# Nanobody substitutions against UPF0102 protein L615_004000000090

The target is UPF0102 protein L615_004000000090 from Actinomycetes.

Target sequence: MTTTAQARKAIGAYGEGRAARHLVELGMTVLERNWRCAEGEVDIVARDGTTLVVCEVKTRTSLVAGTPHEAVTDEKLERLKRLGERWAAEHDVTPDGIRVDLVAVMLRRRGAPTLEHVAGLL

Starting nanobody (VHH), numbered sequentially along the chain: QLQLVESGGGLVQAGGSLRLSCTASGSGILMGWFRQGPGKEREFVAYIIVSVGVTYYADSVKGRFTISRDNAKNTLYLQMNSLKSEDTAVYYCAALITVSGRLTFVWGKGTRVTVSS

The two are predicted to dock like this:
């Protein structure tokens, strides 16, 4: 049934929007969403002062194992940082540094969604 | 366990309106409407994320259909305006729930909508 895949897309799109709003509320500027290149995909590219932030967004609907940062492998983190470097080069941006963040959004049947932000995973 | 009962389908002229209802014995994280036209696969129409009220629509119905939910009555609605012959289908209410850690849709039995030209 392809209907579950469509529902997961809607849930993910909500989670990405919530994460983007969170970063803006912290004073960051969102520069790009869902950026793709030959090497992969980045959910959010943002600027925090002079730092470029590559933010991975995870949206969950159940309390299944692990903290947000444990759900992302070291290999994934390294790739996200390289994608940030590529984004900066392609857009003629010279940041003082590149940081990888994770935002986990928990969507529940009742009550407001909860959000965890782990800054500087790499 | 979760039961969904649709109502409000019927025969309507093109350009007309119908309001579908879905009475539910509970809710899911996401609830929505799907439809299946003659000889076609079941397709997405509209979703609502229950806890926050955020809605999503298929492009084919955007601007014409409105999904809403009455939390107190556990009733999901689909207001269908400016109906076209292409909207003819069986409409299904659905709720997305977690069963043993897996996301699963629960489906109603459907209500038929026929749009005559």
């Amino acid at each position: 049934m392809t209907t579950t895949a469509q529902a997961r897309k809607a849930i993910g799109a909500y989670g990405e929007g919530r994460a983007a709003r969170h970063l803006v509320e912290l004073g960051m500027t969102v520069l790009e969403r869902n950026w793709r290149c030959a090497e992969g995909e980045v959910d959010i590219v943002a600027r925090d002062g002079t730092t470029l932030v590559v933010c991975e967004v995870k949206t969950r609907t159940s309390l299944v194992a692990g903290t947000p940062h444990e759900a992302v492998t070291d290999e994934k983190l390294e790739r996200l940082k390289r994608l940030g470097e590529r984004w900066a080069a392609e857009h003629d941006v010279t940041p003082d540094g590149i940081r990888v963040d994770l935002v986990a959004v928990m969507l529940r049947r009742r009550g407001a969604p909860t959000l965890e932000h782990v800054a500087g995973l790499l | 366990q979760l039961q969904l009962v649709e109502s409000g389908g019927g025969l309507v002229q093109a350009g007309g309106s119908l309001r579908l209802s879905c009475t539910a014995s509970g809710s899911g994280i996401l609830m929505g409407w799907f439809r299946q036209g003659p000889g076609k696969e079941r397709e997405f129409v509209a979703y609502i994320i229950v806890s926050v009220g955020v809605t999503y629509y298929a492009d084919s119905v955007k601007g014409r259909f409105t999904i809403s939910r009455d939390n107190a009555k556990n009733t999901l609605y689909l207001q269908m305006n400016s109906l076209k012959s292409e909207d003819t289908a069986v409409y299904y209410c659905a709720a997305l729930i977690t069963v043993s850690g897996r996301l699963t849709f629960v489906w109603g039995k459907g209500t038929r909508v026929t749009v005559s030209s």

Every structure here, and every gain, loss or tie in binding, is computed rather than measured.

## Design 1: T98D

If T98D goes ahead, the starting design is predicted to be outperformed as a binder. The start has no reliable placement on the target, whereas the variant docks, with D98 hydrogen bonding to the backbone of target S62. A carboxylate is a good acceptor for backbone amides, which may help settle the complex. T98D enters the baseline.

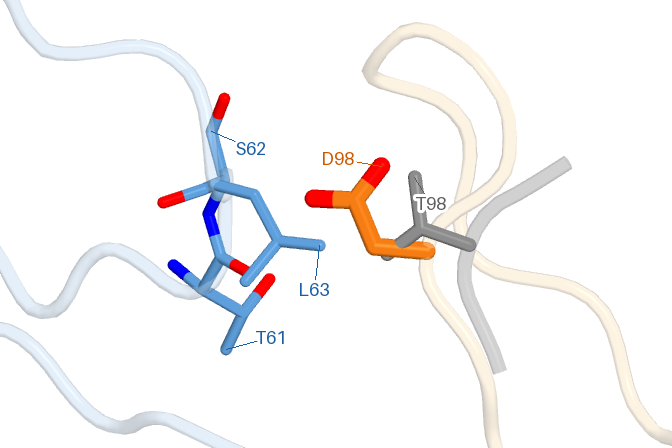
T98D beside target T61, S62 and L63, with the old side chain gray, the new one orange and target residues blue. Each close-up shows one of several predicted models, with close polar atoms joined by dashes; some don't hold up in repeat predictions, and the text doesn't count them.

## Design 2: V52M and Y56L

Were the binder to take on V52M and Y56L, the expected result would be a large loss of binding. In the baseline, V52 rests against target Y14 and P113, while Y56 packs against target A10 and hydrogen bonds to its backbone. The variant cannot be placed reliably, and neither substitution can be singled out. Both are dropped.

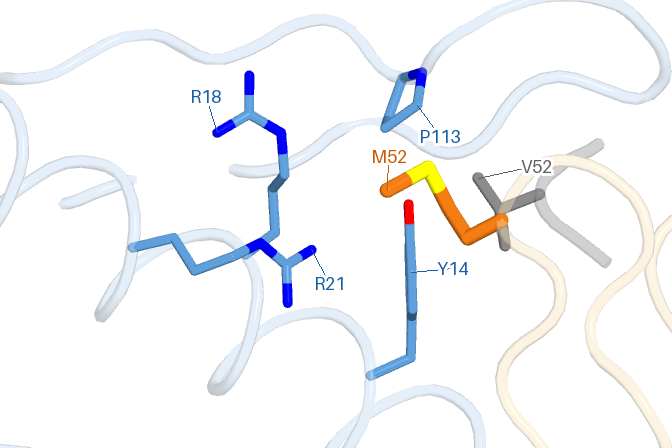
V52M with target Y14, R18, R21 and P113.

## Design 3: V52Y

Modeling suggests that V52Y greatly loosens binding relative to the baseline. Valine sits against target Y14, on a helix, and P113, on a loop. With tyrosine, no convincing complex forms, perhaps because the larger ring lacks room among its present neighbors. V52 stays.

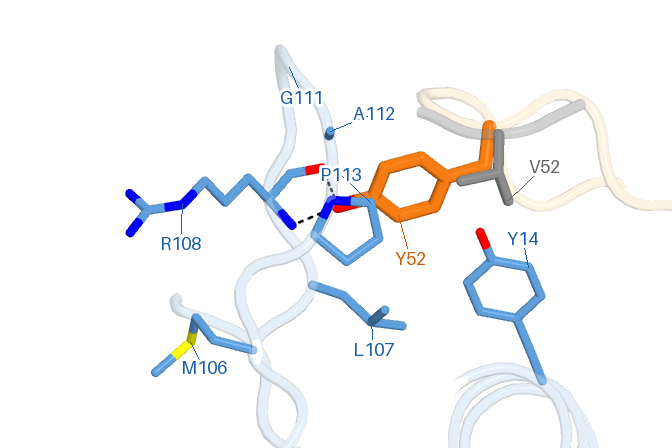
V52Y near target Y14, L107, A112 and P113.

## Design 4: S27E and S51Q

For the S27E and S51Q variant, predicted affinity stays about level. Binder position 27 still only grazes the target loop around R109. Q51 reaches further than serine, packing along target R109 to G111 and hydrogen bonding to the backbones of R109 and G111. Binder D98 trades its bond to target S62 for one to T61, which binder L103 also meets. The added contacts bring no clear benefit, so the baseline stands.

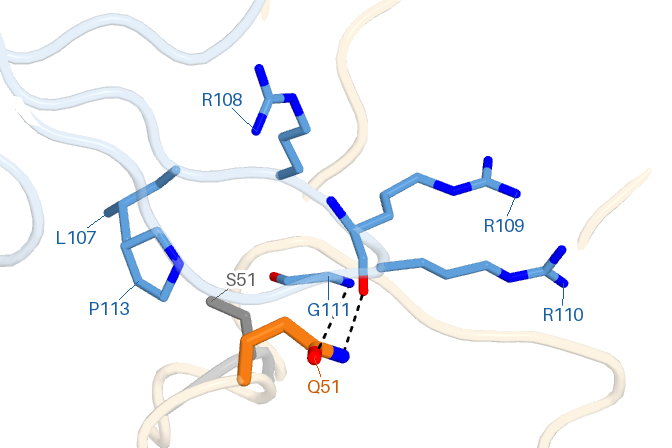
S51Q beside the target loop from L107 to G111.

## Design 5: Y47V and V54A

The predicted consequence of Y47V with V54A is strengthened binding. Y47 lies across target Q6, A7 and A10, whereas V47 only brushes A10. A54 keeps valine's contact with target Y14, binder Y56 gains packing there, and D98 loses its bond to target S62. Smaller side chains may let the binder settle against Y14, though their separate effects are unknown. Both join the baseline.

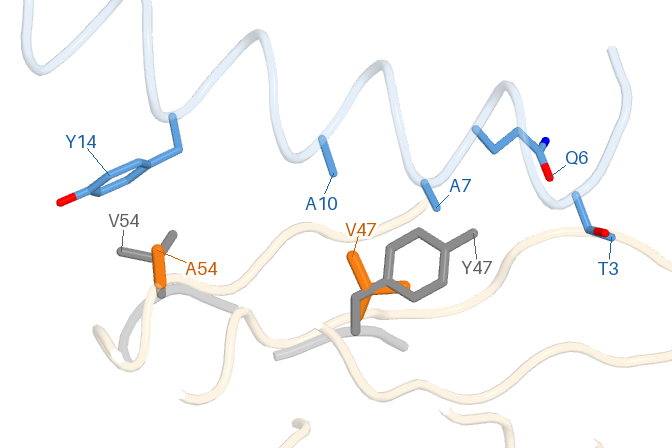
Y47V and V54A along target Q6, A7, A10 and Y14.

## Design 6: L30D and Y56V

If L30D and Y56V go ahead, the baseline is expected to remain by far the better binder. L30 covers target A7 and I11, and Y56 spans target A10, A13 and Y14, bonding to the Y14 backbone. The variant finds no dependable pose. A charge against nonpolar side chains, the missing ring, or both could be responsible.

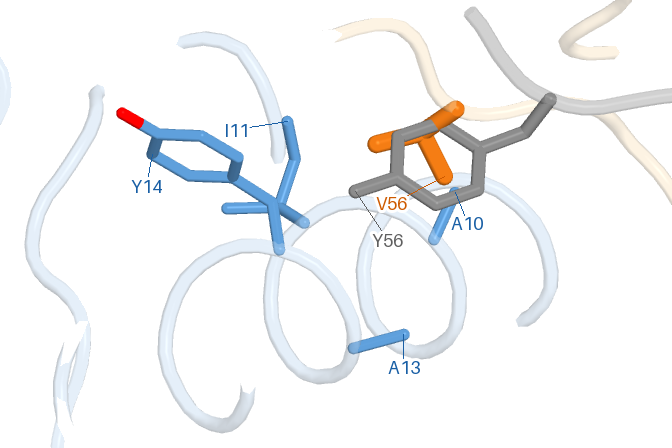
Y56V opposite target A10, I11, A13 and Y14.

## Design 7: A54S and Y56E

Were the binder to adopt A54S and Y56E, the computed result would be a loss of binding. S54 adds a hydrogen bond to target Y14, and E56 forms a salt bridge with target R21. However, the pose shifts: despite fresh contacts elsewhere, binder L30 leaves target A7 and I11, and binder I29 leaves target T61. The polar gains may not repay that lost packing. Neither substitution is kept.

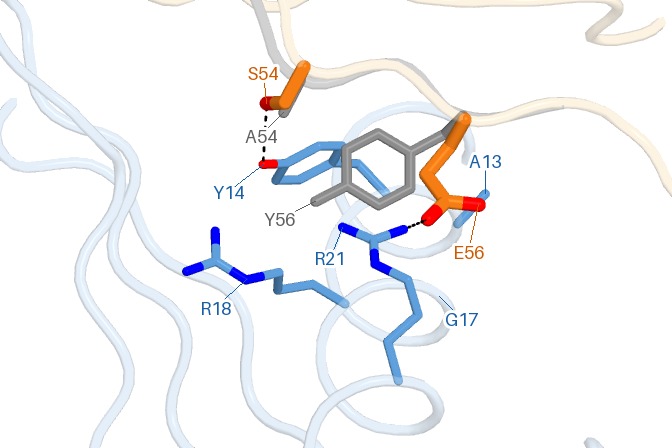
Y56E and A54S near target Y14, G17 and R21, with the old binder laid onto the new pose.

## Design 8: V52Y

Modeling suggests that V52Y, now on the baseline carrying V47 and A54, greatly loosens binding. Valine's packing against target Y14 and P113 again gives way to an uncertain placement. Trimming binder positions 47 and 54 apparently does not accommodate the ring, and V52 remains.

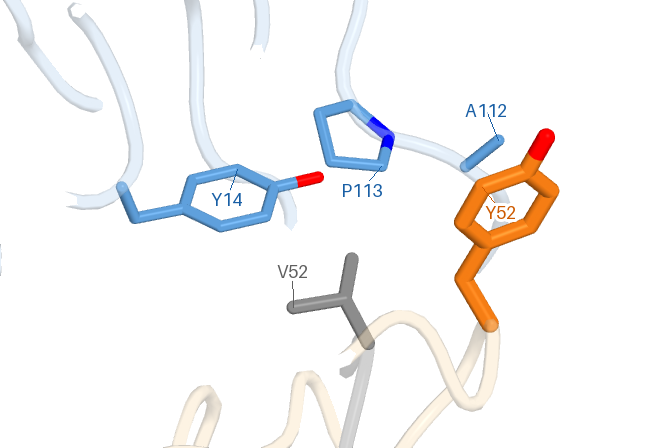
V52Y beside target Y14, A112 and P113.

## Design 9: V47W and I49W

For the V47W and I49W variant, predicted affinity falls steeply. V47 scarcely reaches target A10, but I49 already fits against target Y14 and L107. No credible complex emerges with the tryptophans, which plausibly overfill this part of the interface. The baseline holds.

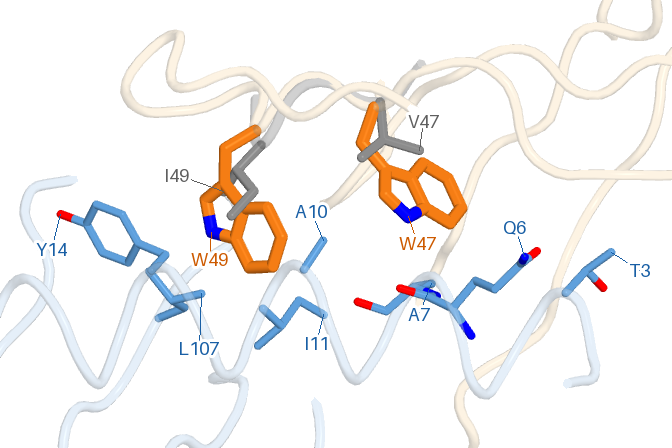
I49W and V47W near target A10, Y14 and L107, with the variant laid onto the earlier design's pose.

## Design 10: G28K and F105Y

The expected consequence of G28K with F105Y is much weaker binding. G28 skims target R109, and F105 lies against target T3, T4 and A7. The variant has no trustworthy pose. Lysine could be repelled by the arginine, or the added hydroxyl could fit poorly against the helix. Both substitutions are discarded.

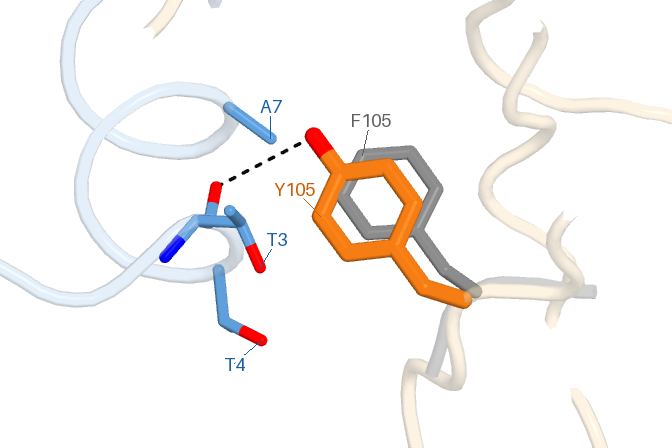
F105Y next to target T3, T4 and A7.

## Design 11: S27Q and Y56V

If S27Q and Y56V go ahead, the baseline is predicted to stay well ahead as a binder. S27 hardly meets target R109, while Y56 engages target A10, A13 and Y14. As in design 6, a variant with V56 fails to dock convincingly. That points toward the short, branched valine, although it is not tested alone.

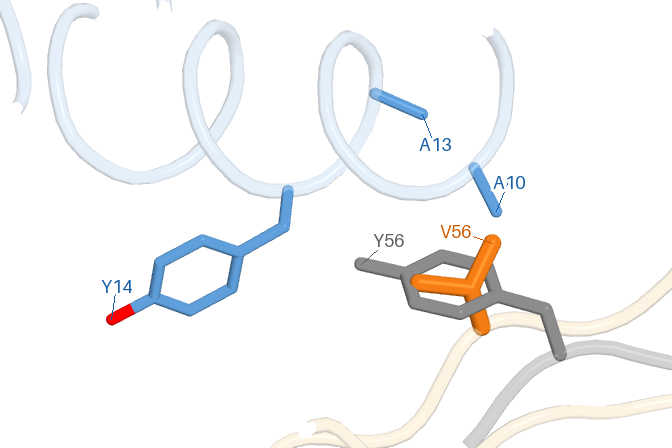
Y56V facing target A10, A13 and Y14.

## Design 12: V47Y and F105H

Were the binder to take on V47Y and F105H, the modeled result would be improved binding. Restoring Y47 recovers packing against target Q6 and A7. H105 keeps target T3 but gives up T4 and A7. A smaller, more polar ring may suit the start of the helix, or the gain may come from Y47. Both enter the baseline.

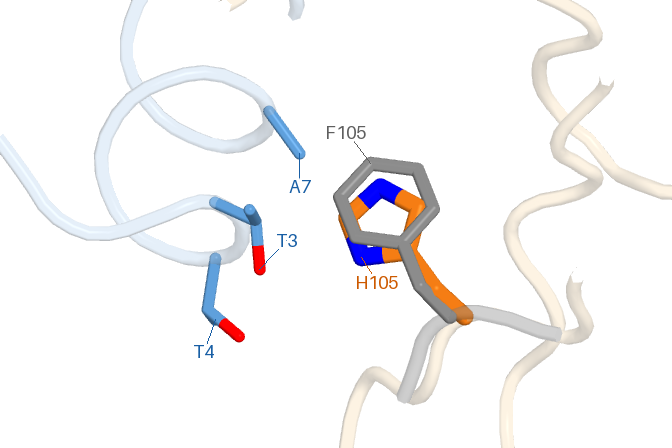
F105H beside target T3, T4 and A7.

## Design 13: R102T and H105F

The modeled complex suggests that R102T with H105F loosens binding greatly. F105 regains target T4 and A7, and binder Y47 adds target A10, while neither residue at binder position 102 contacts the target steadily. The contacts do not explain the loss. R102 and H105 stay.

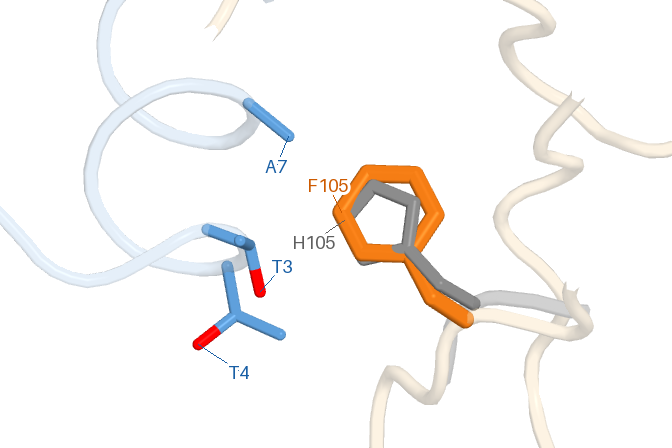
H105F with target T3, T4 and A7.

## Design 14: Y47Q and S100M

For the Y47Q and S100M variant, computed affinity falls sharply. Y47 rests on target Q6 and A7, whereas S100 has no lasting target contact. The variant cannot be docked with confidence. Losing the ring seems an incomplete explanation, since valine is tolerated in design 5. Glutamine's polarity or an indirect effect of M100 may matter. Neither is retained.

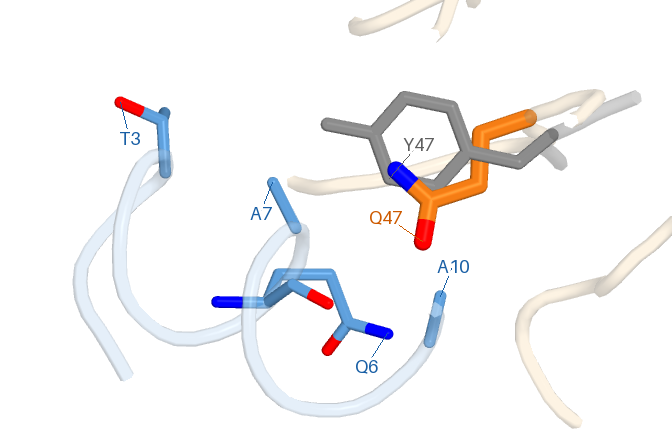
Y47Q near target T3, Q6, A7 and A10.

## Design 15: S51Y and Y56H

The predicted consequence of S51Y with Y56H is weakened binding. S51 bonds to the backbone of target R108 and touches R110, while Y51 only packs against G111. H56 keeps target A10 but loses tyrosine's packing and backbone bond at Y14. Binder I49 also leaves target L107. These losses may outweigh a new bond from binder S27 to target R109. The baseline is unchanged.

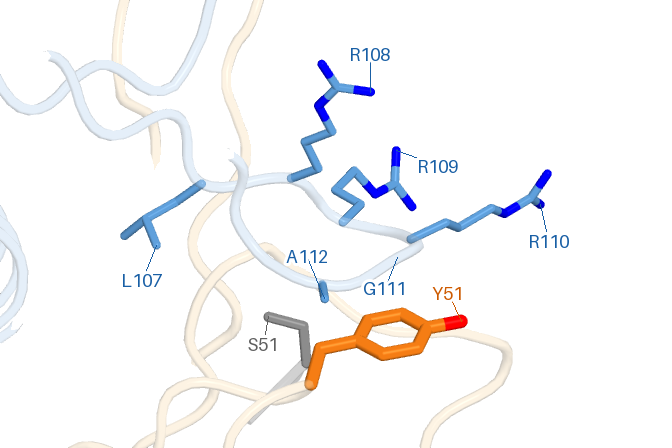
S51Y beside target residues L107 to A112.

## Design 16: Y47F and L103W

If Y47F and L103W go ahead, the baseline is expected to remain the better binder. F47 preserves the contacts with target Q6 and A7. L103 touches only target T61, whereas W103 hydrogen bonds to it and spreads over T4, A7, R8 and I11. Meanwhile binder Y56 loses its packing against target Y14, which may cost more than the tryptophan adds.

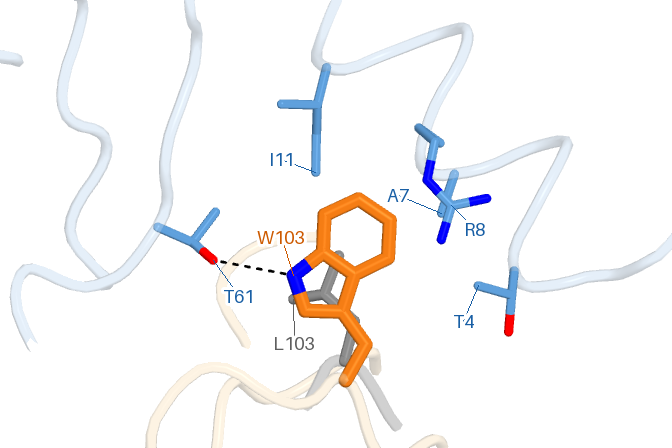
L103W among target T4, A7, R8, I11 and T61.

## Design 17: V52Y and Y56M

Were the binder to adopt V52Y and Y56M, the predicted result would be improved binding. Y52 packs against target A112 and P113, relinquishing valine's contact with Y14. M56 keeps target A10 and Y14 without tyrosine's hydrogen bond. Binder F34 and R42 engage target Q6 as Y47 leaves it, and R42 also meets target T3.

V52Y fares badly with Y56 in designs 3 and 8, so flexible methionine may make room for it, though those baselines also differ elsewhere. Both substitutions join the baseline.

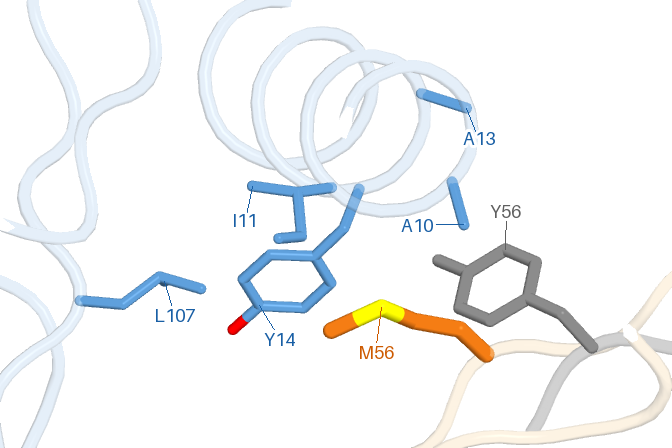
Y56M near target A10, I11, A13 and Y14.

## Design 18: L30V and Y52D

The modeled complex suggests that L30V with Y52D loosens binding. The shorter V30 no longer reaches target I11. D52 loses target A112 but keeps P113, adding a hydrogen bond to Y14 and a salt bridge with R18. Binder S51 lets go of target R108 and R110. As in design 7, a new salt bridge seems insufficient to offset losses elsewhere. Both substitutions are dropped.

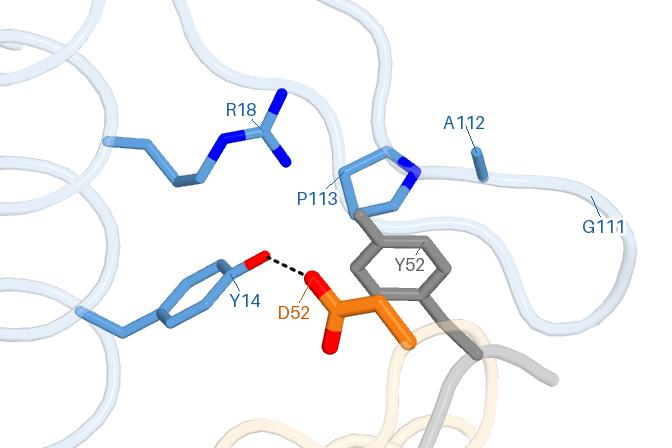
Y52D with target Y14, R18, A112 and P113.

## Design 19: M56Y and H105W

For the M56Y and H105W variant, predicted affinity falls far below the baseline. M56 rests on target A10 and Y14, and H105 on target T3, but the variant has no reliable pose. Pairing binder Y52 with Y56 may again cause crowding, although the bulky W105 could also be responsible. Neither is kept.

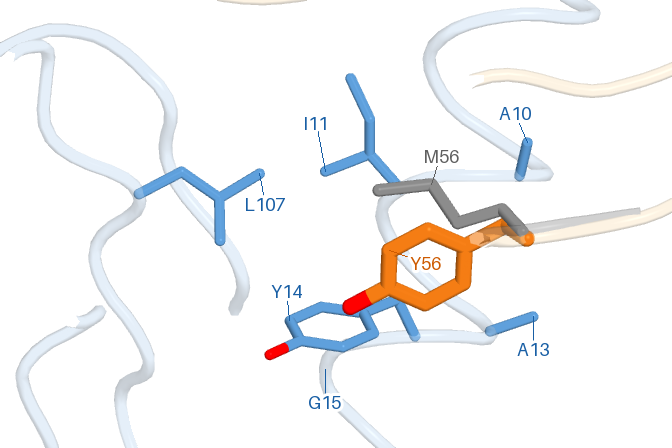
M56Y near target A10, A13 and Y14, with the variant laid onto the earlier design's pose.

## The resulting nanobody

Design 17 is the best overall, with a confidently modeled interface and far better predicted binding than the start. Its net substitutions are V52Y, V54A, Y56M, T98D and F105H.

Final sequence: QLQLVESGGGLVQAGGSLRLSCTASGSGILMGWFRQGPGKEREFVAYIIVSYGATMYADSVKGRFTISRDNAKNTLYLQMNSLKSEDTAVYYCAALIDVSGRLTHVWGKGTRVTVSS

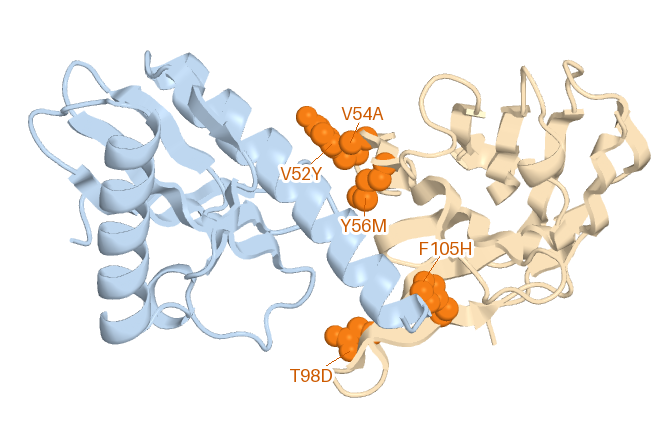
The whole final complex, with the target pale blue, the binder pale orange and side chains that differ from the start as orange spheres.

## What this target wants from a binder

The predictions favor mostly nonpolar packing along the target helix from T3 to Y14. Binder L30 covers target I11, Y47 and L96 meet target A7, and I49, a small A54 and a flexible M56 gather around target Y14. Binder F34, R42, F44, H105 and W107 hold the end around target T3 and Q6. Histidine is favored at 105, though its contribution is never isolated.

On the target's loops, the favored arrangement has hydrophobic binder I29 against T61 and L107 to R109, a hydrogen bond donor such as binder S51 at the backbone, and aromatic Y52, paired with M56, against A112 and P113. Binder D98 is the only substitution predicted to help alone, yet its original hydrogen bond does not persist.

The predictions disfavor combining Y52 with Y56, as well as designs that put valine at 56, shorten or charge L30, or place tryptophans at both 47 and 49. Salt bridges to target R18 or R21 bring no predicted net gain when existing packing is lost.